# Redesigning a minibinder against a CopG-family regulator from Halorientalis

The target was a transcriptional regulator of the CopG family from Halorientalis, possibly shown here as one domain of the full protein. CopG-family proteins are typically small DNA-binding repressors.

Target sequence: MGIVSVSMPEDLLEEIDDIVETHDYSGRSELFREAGRKLVQEFREPSLEDRDLVAIVSALFPYDSPAVETKMTELRHTHASAVRSNSHSCICDDQGCVETFIIEGELATVSEFVRDVEATNEDVQVEYSLFPVDSIQRPTL

The site combined a helix, carrying the target's E69, T73, R76, H77, A80 and S81, with a strand running from R84 to C90. The target's V83 and D94 lay in loops, and its E99 and E104 on neighboring strands. It was therefore a mixed surface: a small apolar patch around A80 and V83, several histidines and arginines, exposed strand backbone, and scattered acids.

The binder was a 66-residue minibinder.

Starting design: GLSARDQARVDAIIEDYISMLGLNAPDGPNAEREMFLPDARRRYLVRVVKHVTPDGDRFTVTVTPQ

Structure prediction before any mutation:
Amino acid sequence: MGIVSVSMPEDLLEEIDDIVETHDYSGRSELFREAGRKLVQEFREPSLEDRDLVAIVSALFPYDSPAVETKMTELRHTHASAVRSNSHSCICDDQGCVETFIIEGELATVSEFVRDVEATNEDVQVEYSLFPVDSIQRPTL
Amino acid sequence: GLSARDQARVDAIIEDYISMLGLNAPDGPNAEREMFLPDARRRYLVRVVKHVTPDGDRFTVTVTPQ
């Protein structure tokens, strides 16, 4: 176990302390360890090209969007072999709908899927996360 | 059950999901959709799960009021 000391601007530290309190972290150390793990994963992004990946893709779009629905149907068929789970729900008094996908494939497959979801319509908001399959059962970093 | 109009809407979703899940997908993929059925005036969850067996692909379909 290593112990380090860091300095930072006072306003950043205040923001960090606010997060520690409002999100039930046990202290600064827990927050910093979590942030460090996420940053280490970010620097490993170039290594994703040679691994089998799981992607969680979410698309939010306005309720009653027939053009989006038609393109979602086409997208499901185009990428059917990669889809492991798909869910559709409409939210908040029918203001919008969420389409969620769990897909599995190499980076090229995942990238093509995400591009196709983003291309569905300008009103579609897309978020996604990528996870290497071989990292799912690792004990810790 | 459901009215003819409501059933037709559910059947279209089921057909779409079976088509998607049947295209060379492995055992276990699933799809579900919460949809409002106008004649029932109620939301239903339509869920399809693929099973690969020695005799071919089979699908479990559930349609559940919410």

Its first helix lay against the target's helix through D16, Y17, M20 and L23. Its first strand, from N30 to E34, paired backbone to backbone with the target's R84, N86 and H88. The binder's R33 formed a salt bridge with the target's E69, and its R43 formed another with D94.

Structures and outcomes alike were computed, not measured in any assay.

## Mutant 1: N30→H

This replacement sat on the binder's first strand, facing the target's S85. The predicted effect was neutral, and the starting design remained the running best. N30 had hydrogen-bonded to S85 and packed against it. H30 kept the packing and the backbone pairing with the target's R84 and N86 but lost the S85 hydrogen bond. That bond probably mattered little.

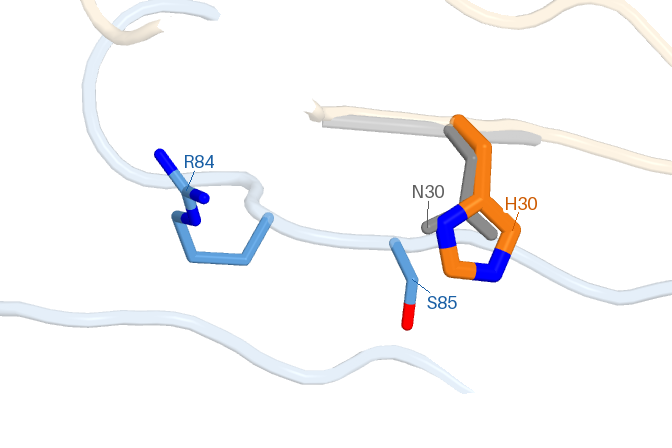
N30→H beside the target's R84 and S85, with the old side chain in gray, the new one in orange and the target's residues in blue. Only one of the repeated predictions is pictured each time, with dashes for its possible hydrogen bonds; only those that persist from model to model count as bonds in the text.

## Mutant 2: M20→F and N30→W

One replacement was on the binder's helix, the other on its first strand. Together they were predicted to bind better, and both were carried forward in a new running best. M20 had packed on the target's R76, A80 and V83; F20 packed on R76, H77 and V83. W30 kept the strand pairing and the packing on S85, without N30's side-chain hydrogen bond. Added aromatic surface may have helped, but the pair was not separated here.

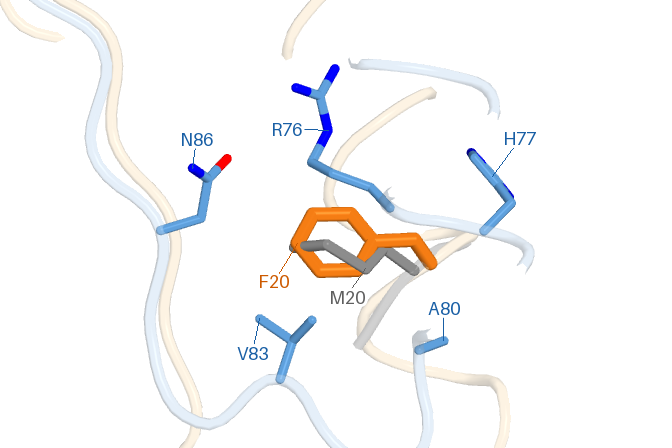
M20→F with the target's R76, H77, A80, V83 and N86.

## Mutant 3: Y17→G

This helix replacement was predicted to bind worse, so the running best stood. Y17 had made only light contact with the target's R76, N86 and H88, and G17 kept just a trace of the contact with R76. Nearby, the binder's W30 gained contacts with S85, S87 and I102 but lost its paired backbone bonds with R84. Losing the tyrosine ring probably cost useful surface, even though its contacts were slight.

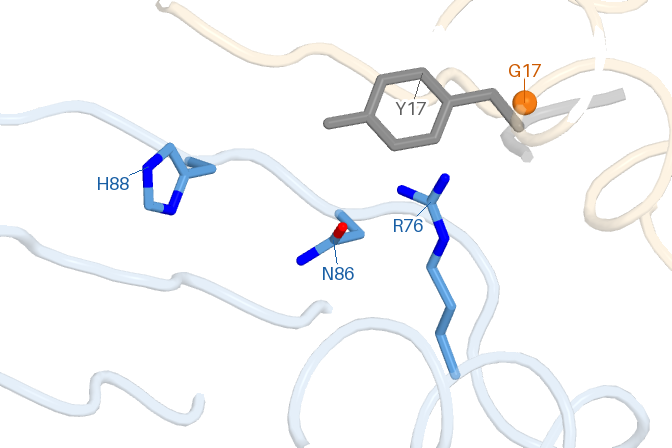
Y17→G with the target's R76, N86 and H88.

## Mutant 4: F20→Y and L23→H

Both replacements fell on the face of the binder's helix that met the target's helix. The mutant was predicted to bind far worse and was dropped. F20 had packed on the target's R76, H77 and V83, and L23 on H77 and A80. With Y20 and H23 the model could no longer place the binder with confidence. More polar side chains may have suited this patch poorly, though the two effects could not be told apart.

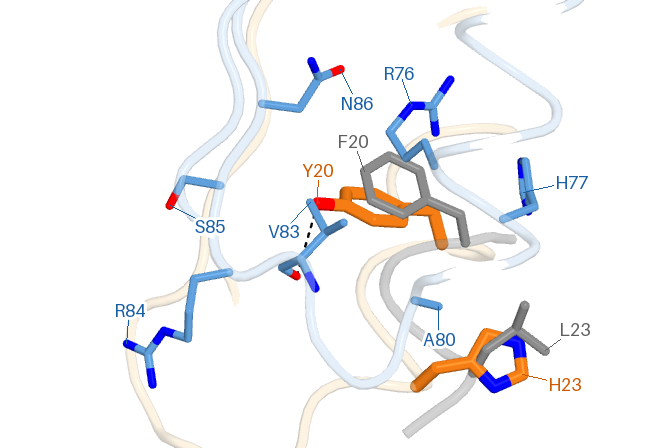
F20→Y and L23→H with the target's R76, H77, A80, V83, R84, S85 and N86.

## Mutant 5: E32→H

This first-strand replacement had a negative predicted effect, and the running best was kept. E32 had hydrogen-bonded to the target's S87 and packed on it, while its backbone paired with N86 and H88. H32 preserved the pairing and the packing but not the S87 hydrogen bond, whose loss is the likeliest reason for the decline.

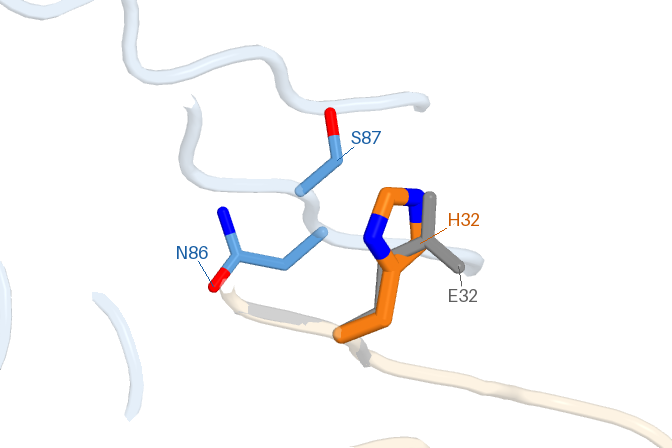
E32→H with the target's N86 and S87.

## Mutant 6: W30→H and R41→G

One replacement was on the binder's first strand and one on its second. The mutant was predicted to bind worse, leaving the running best in place. H30 kept W30's backbone pairing with the target's R84 and N86 and its packing on S85, and even added a hydrogen bond to S85. Position 41 had no steady target contact before or after. The contacts do not explain the result; the smaller ring at position 30 is one possibility.

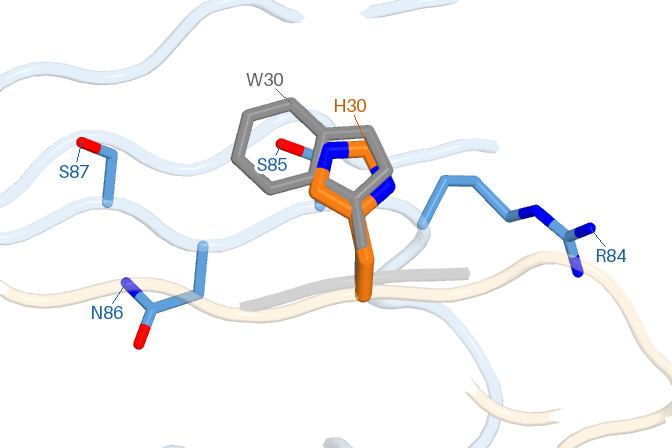
W30→H with the target's R84, S85, N86 and S87.

## Mutant 7: D16→Q and R43→G

These replacements removed one charge from the binder's helix and one from its second strand. The predicted effect was strongly negative, and neither was kept. D16 had formed a salt bridge with the target's R76 and a hydrogen bond to H77. R43 had no steady contact in the running best. The mutant had no reliably predicted pose. A neutral glutamine cannot replace D16's salt bridge, which may have contributed, but the two changes were never separated.

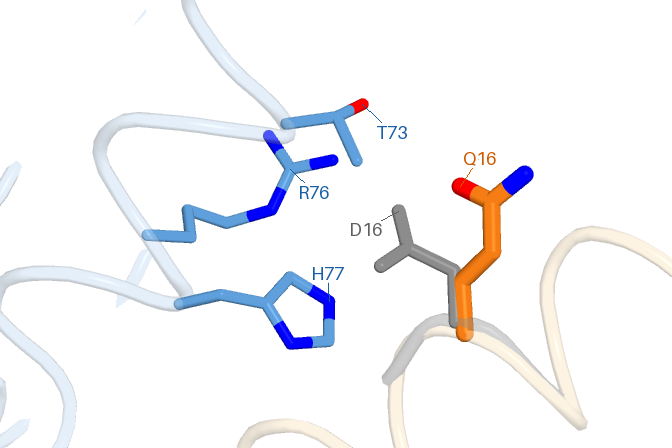
D16→Q, laid onto the earlier design's pose, with the target's T73, R76 and H77.

## Mutant 8: R33→I

This single replacement in the middle of the binder's first strand was predicted to bind far worse, and the running best was unchanged. R33 had formed a salt bridge with the target's E69 and packed on H88. I33 still packed on H88, but with no charge it could not pair with E69. That unanswered acid probably accounts for much of the loss.

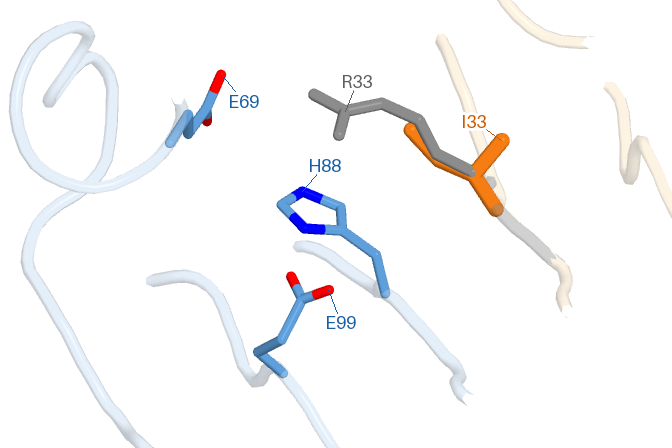
R33→I with the target's E69, H88 and E99.

## Mutant 9: G22→A and W30→H

One replacement was on the binder's helix and the other on its first strand. The mutant was predicted to bind worse and was set aside. Neither G22 nor A22 had a steady target contact. H30 kept the same listed contacts as W30: backbone pairing with the target's R84 and N86, and packing on S85. The contacts therefore leave the decline unexplained, though histidine again offered a smaller ring than tryptophan.

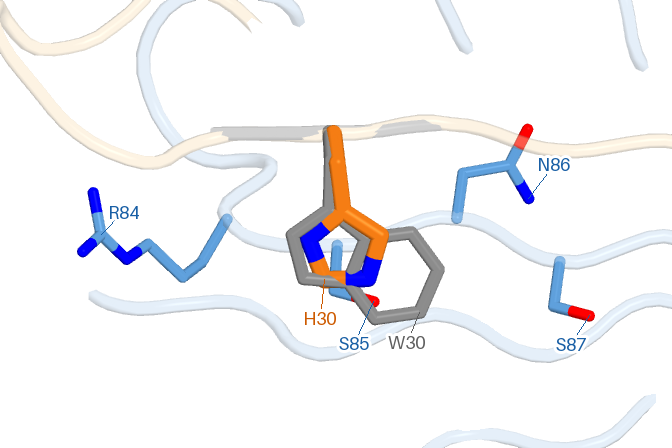
W30→H with the target's R84, S85, N86 and S87.

## Mutant 10: R33→H

This replacement put a different ring-bearing side chain at position 33. It was predicted to bind far worse, so R33 stayed in the running best. H33 packed on the target's H88 as R33 had, but lost the salt bridge with E69. New contacts from the binder's D16 to T73 and from Y17 to R76 did not make up for it. The missing charge pair is again the likely reason.

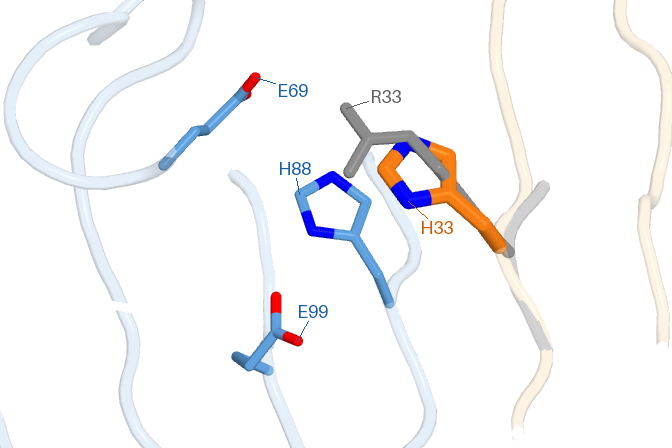
R33→H with the target's E69, H88 and E99.

## Mutant 11: L23→P and E32→K

One replacement was on the binder's helix and the other on its first strand. The predicted effect was strongly negative, and both were discarded. L23 had packed on the target's H77 and A80; E32 had hydrogen-bonded to S87. The model found no dependable pose for the mutant. Proline commonly disrupts helices, which may have been part of the trouble, but the lysine's share is unknown.

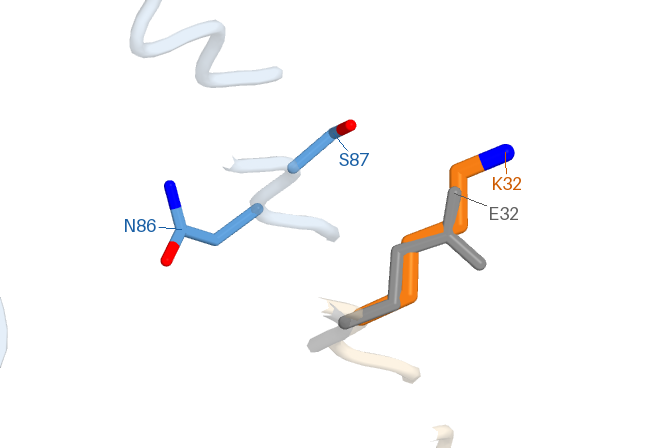
E32→K with the target's N86 and S87.

## Mutant 12: E32→Q

This replacement removed the charge at position 32 while nearly preserving the side chain's size. Predicted binding was essentially unchanged, and the running best kept E32. Q32 retained the hydrogen bond to the target's S87, the packing there, and the backbone pairing with N86 and H88. One backbone hydrogen bond from the binder's D27 to R84 disappeared. Hydrogen bonding at position 32 seems to matter more than negative charge.

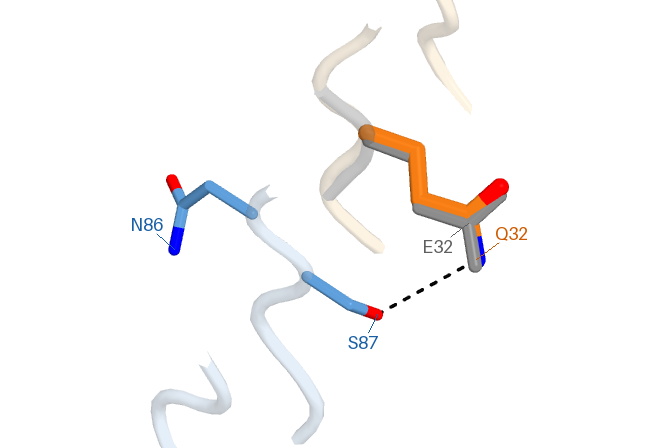
E32→Q with the target's N86 and S87.

## Mutant 13: L23→D and R33→M

These replacements put an acid on the binder's helix and a neutral side chain on its first strand. The mutant was predicted to bind far worse and was rejected. Previously L23 had packed on the target's H77 and A80, and R33 had paired with E69. Neither new side chain could be placed with confidence. Losing the arginine's charge is a plausible contributor, but L23→D may have done as much.

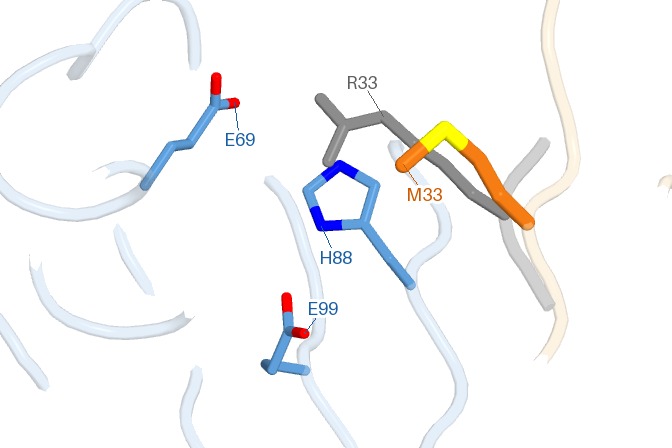
R33→M with the target's E69, H88 and E99.

## Mutant 14: G28→Q

This replacement introduced a long polar side chain at the start of the binder's first strand. It was predicted to bind worse, and G28 was retained. G28 had made only a slight contact with the target's R84, and Q28 had no steady contact at all. The added bulk may have been poorly accommodated there.

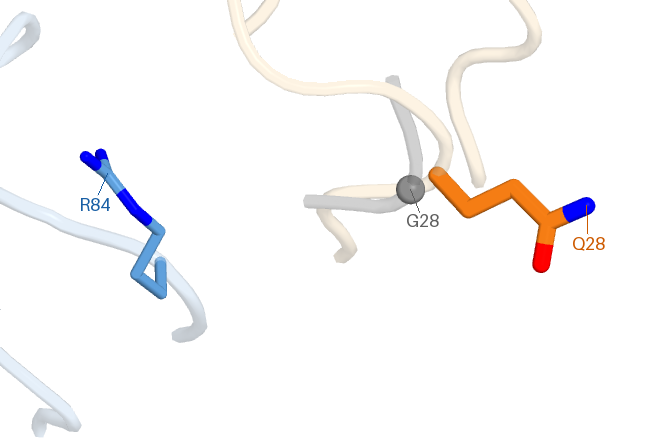
G28→Q with the target's R84.

## Mutant 15: L23→E

This replacement tested an acid at position 23 on its own. The predicted effect was negative, and the running best held. E23 gained a hydrogen bond to the target's H77 and still packed on A80, but no longer packed on H77. A charged side chain probably suits the apolar surface of A80 less well than leucine does.

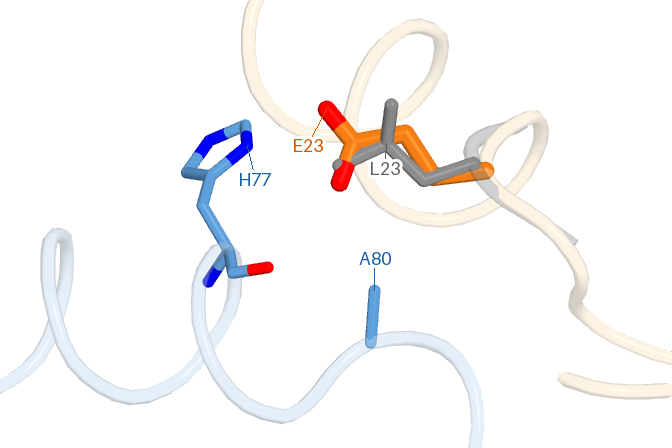
L23→E with the target's H77 and A80.

## Mutant 16: Y17→Q and L23→S

Both replacements made the binder's helix more polar. The mutant was predicted to bind far worse and was not kept. Q17 retained only a faint contact with the target's R76, and S23 only a faint one with A80. The binder's F20 also lost its packing on H77, while W30 shifted, trading its paired backbone bonds with R84 for contacts with S85, N86 and S87. Reduced apolar surface is the likely theme, with the blame shared.

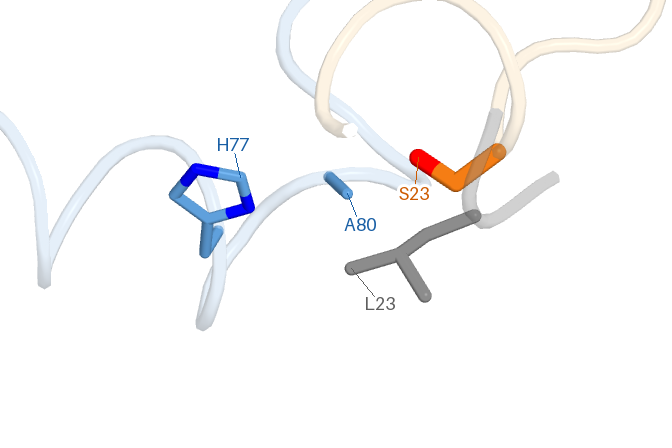
L23→S with the target's H77 and A80.

## Mutant 17: L23→T and R33→H

One replacement was on the binder's helix and the other on its first strand. Together they were predicted to bind far worse, and the running best remained. T23 barely reached the target's A80, and H33 packed on H88 without the salt bridge to E69. W30's paired backbone bonds with R84 were also lost. R33→H had already been strongly unfavorable alone, so the added cost of T23 is unclear.

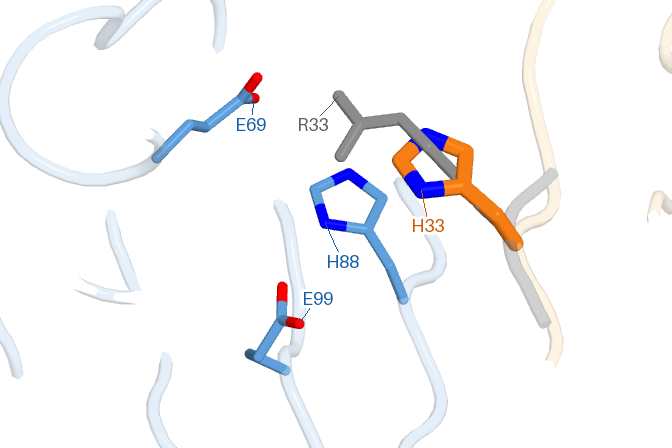
R33→H with the target's E69, H88 and E99.

## Mutant 18: L23→R and E32→L

These replacements put a charge on the binder's helix and an apolar side chain on its first strand. The predicted effect was strongly negative, and neither was carried forward. R23 hydrogen-bonded to the target's H77 and packed on it, but lost A80. L32 kept the backbone pairing with N86 and H88 but, being apolar, could not hydrogen-bond to S87. Either change might have been responsible.

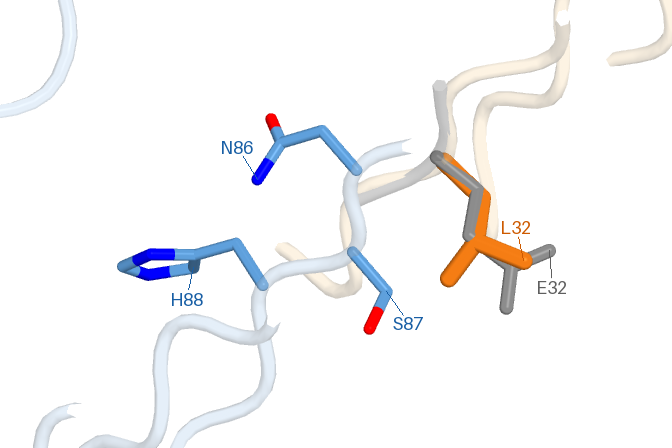
E32→L with the target's N86, S87 and H88.

## Mutant 19: P26→K

This replacement put a long, positively charged side chain in the loop after the binder's helix. It was predicted to bind far better and became the new running best. P26 had only grazed the target's R84, whereas K26 formed a salt bridge with E104. The binder's S19 gained a hydrogen bond to H77 as D16 lost its own. The new charge pair with a previously unused acid is the likeliest reason.

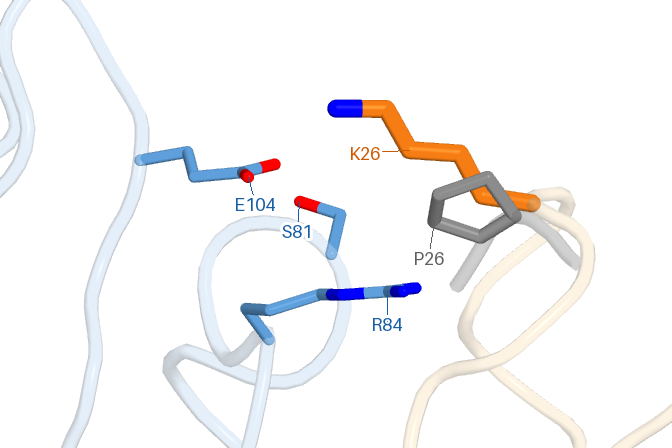
P26→K with the target's S81, R84 and E104.

## The final design

The last mutant was the overall best, predicted to bind far better than the starting design. It carried M20→F, P26→K and N30→W.

Final sequence: GLSARDQARVDAIIEDYISFLGLNAKDGPWAEREMFLPDARRRYLVRVVKHVTPDGDRFTVTVTPQ

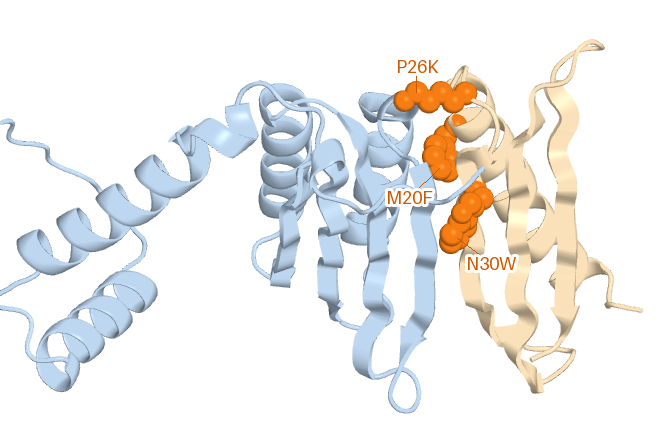
The whole final complex, with the target in pale blue, the binder in pale orange and the side chains that differ from the start as orange spheres.

## What this target wants from a binder

The predictions favored charge pairs with the target's scattered acids. At position 33, arginine opposite E69 was the clearest need: isoleucine and histidine each failed badly alone. At position 26, lysine reaching E104 gave the largest single gain. D16 opposite R76 also looks worth keeping, though it was tested only alongside another change.

The helix face over H77 and A80 favored apolar side chains. L23 outperformed glutamate in isolation, and every other mutant that replaced it also fared worse, though always with a second change. Phenylalanine at position 20 and tryptophan at position 30 arrived together, so their separate merits remain uncertain; returning position 30 to histidine was unfavorable twice, each time with a companion replacement. Y17 was worth more than glycine despite its light contacts.

Along the strand, position 32 favored a side chain able to hydrogen-bond to S87, with glutamate and glutamine about equal and histidine worse. G28 was best left small. What to avoid, then, is stripping the charge from R33, placing polar groups against A80, and adding bulk at position 28.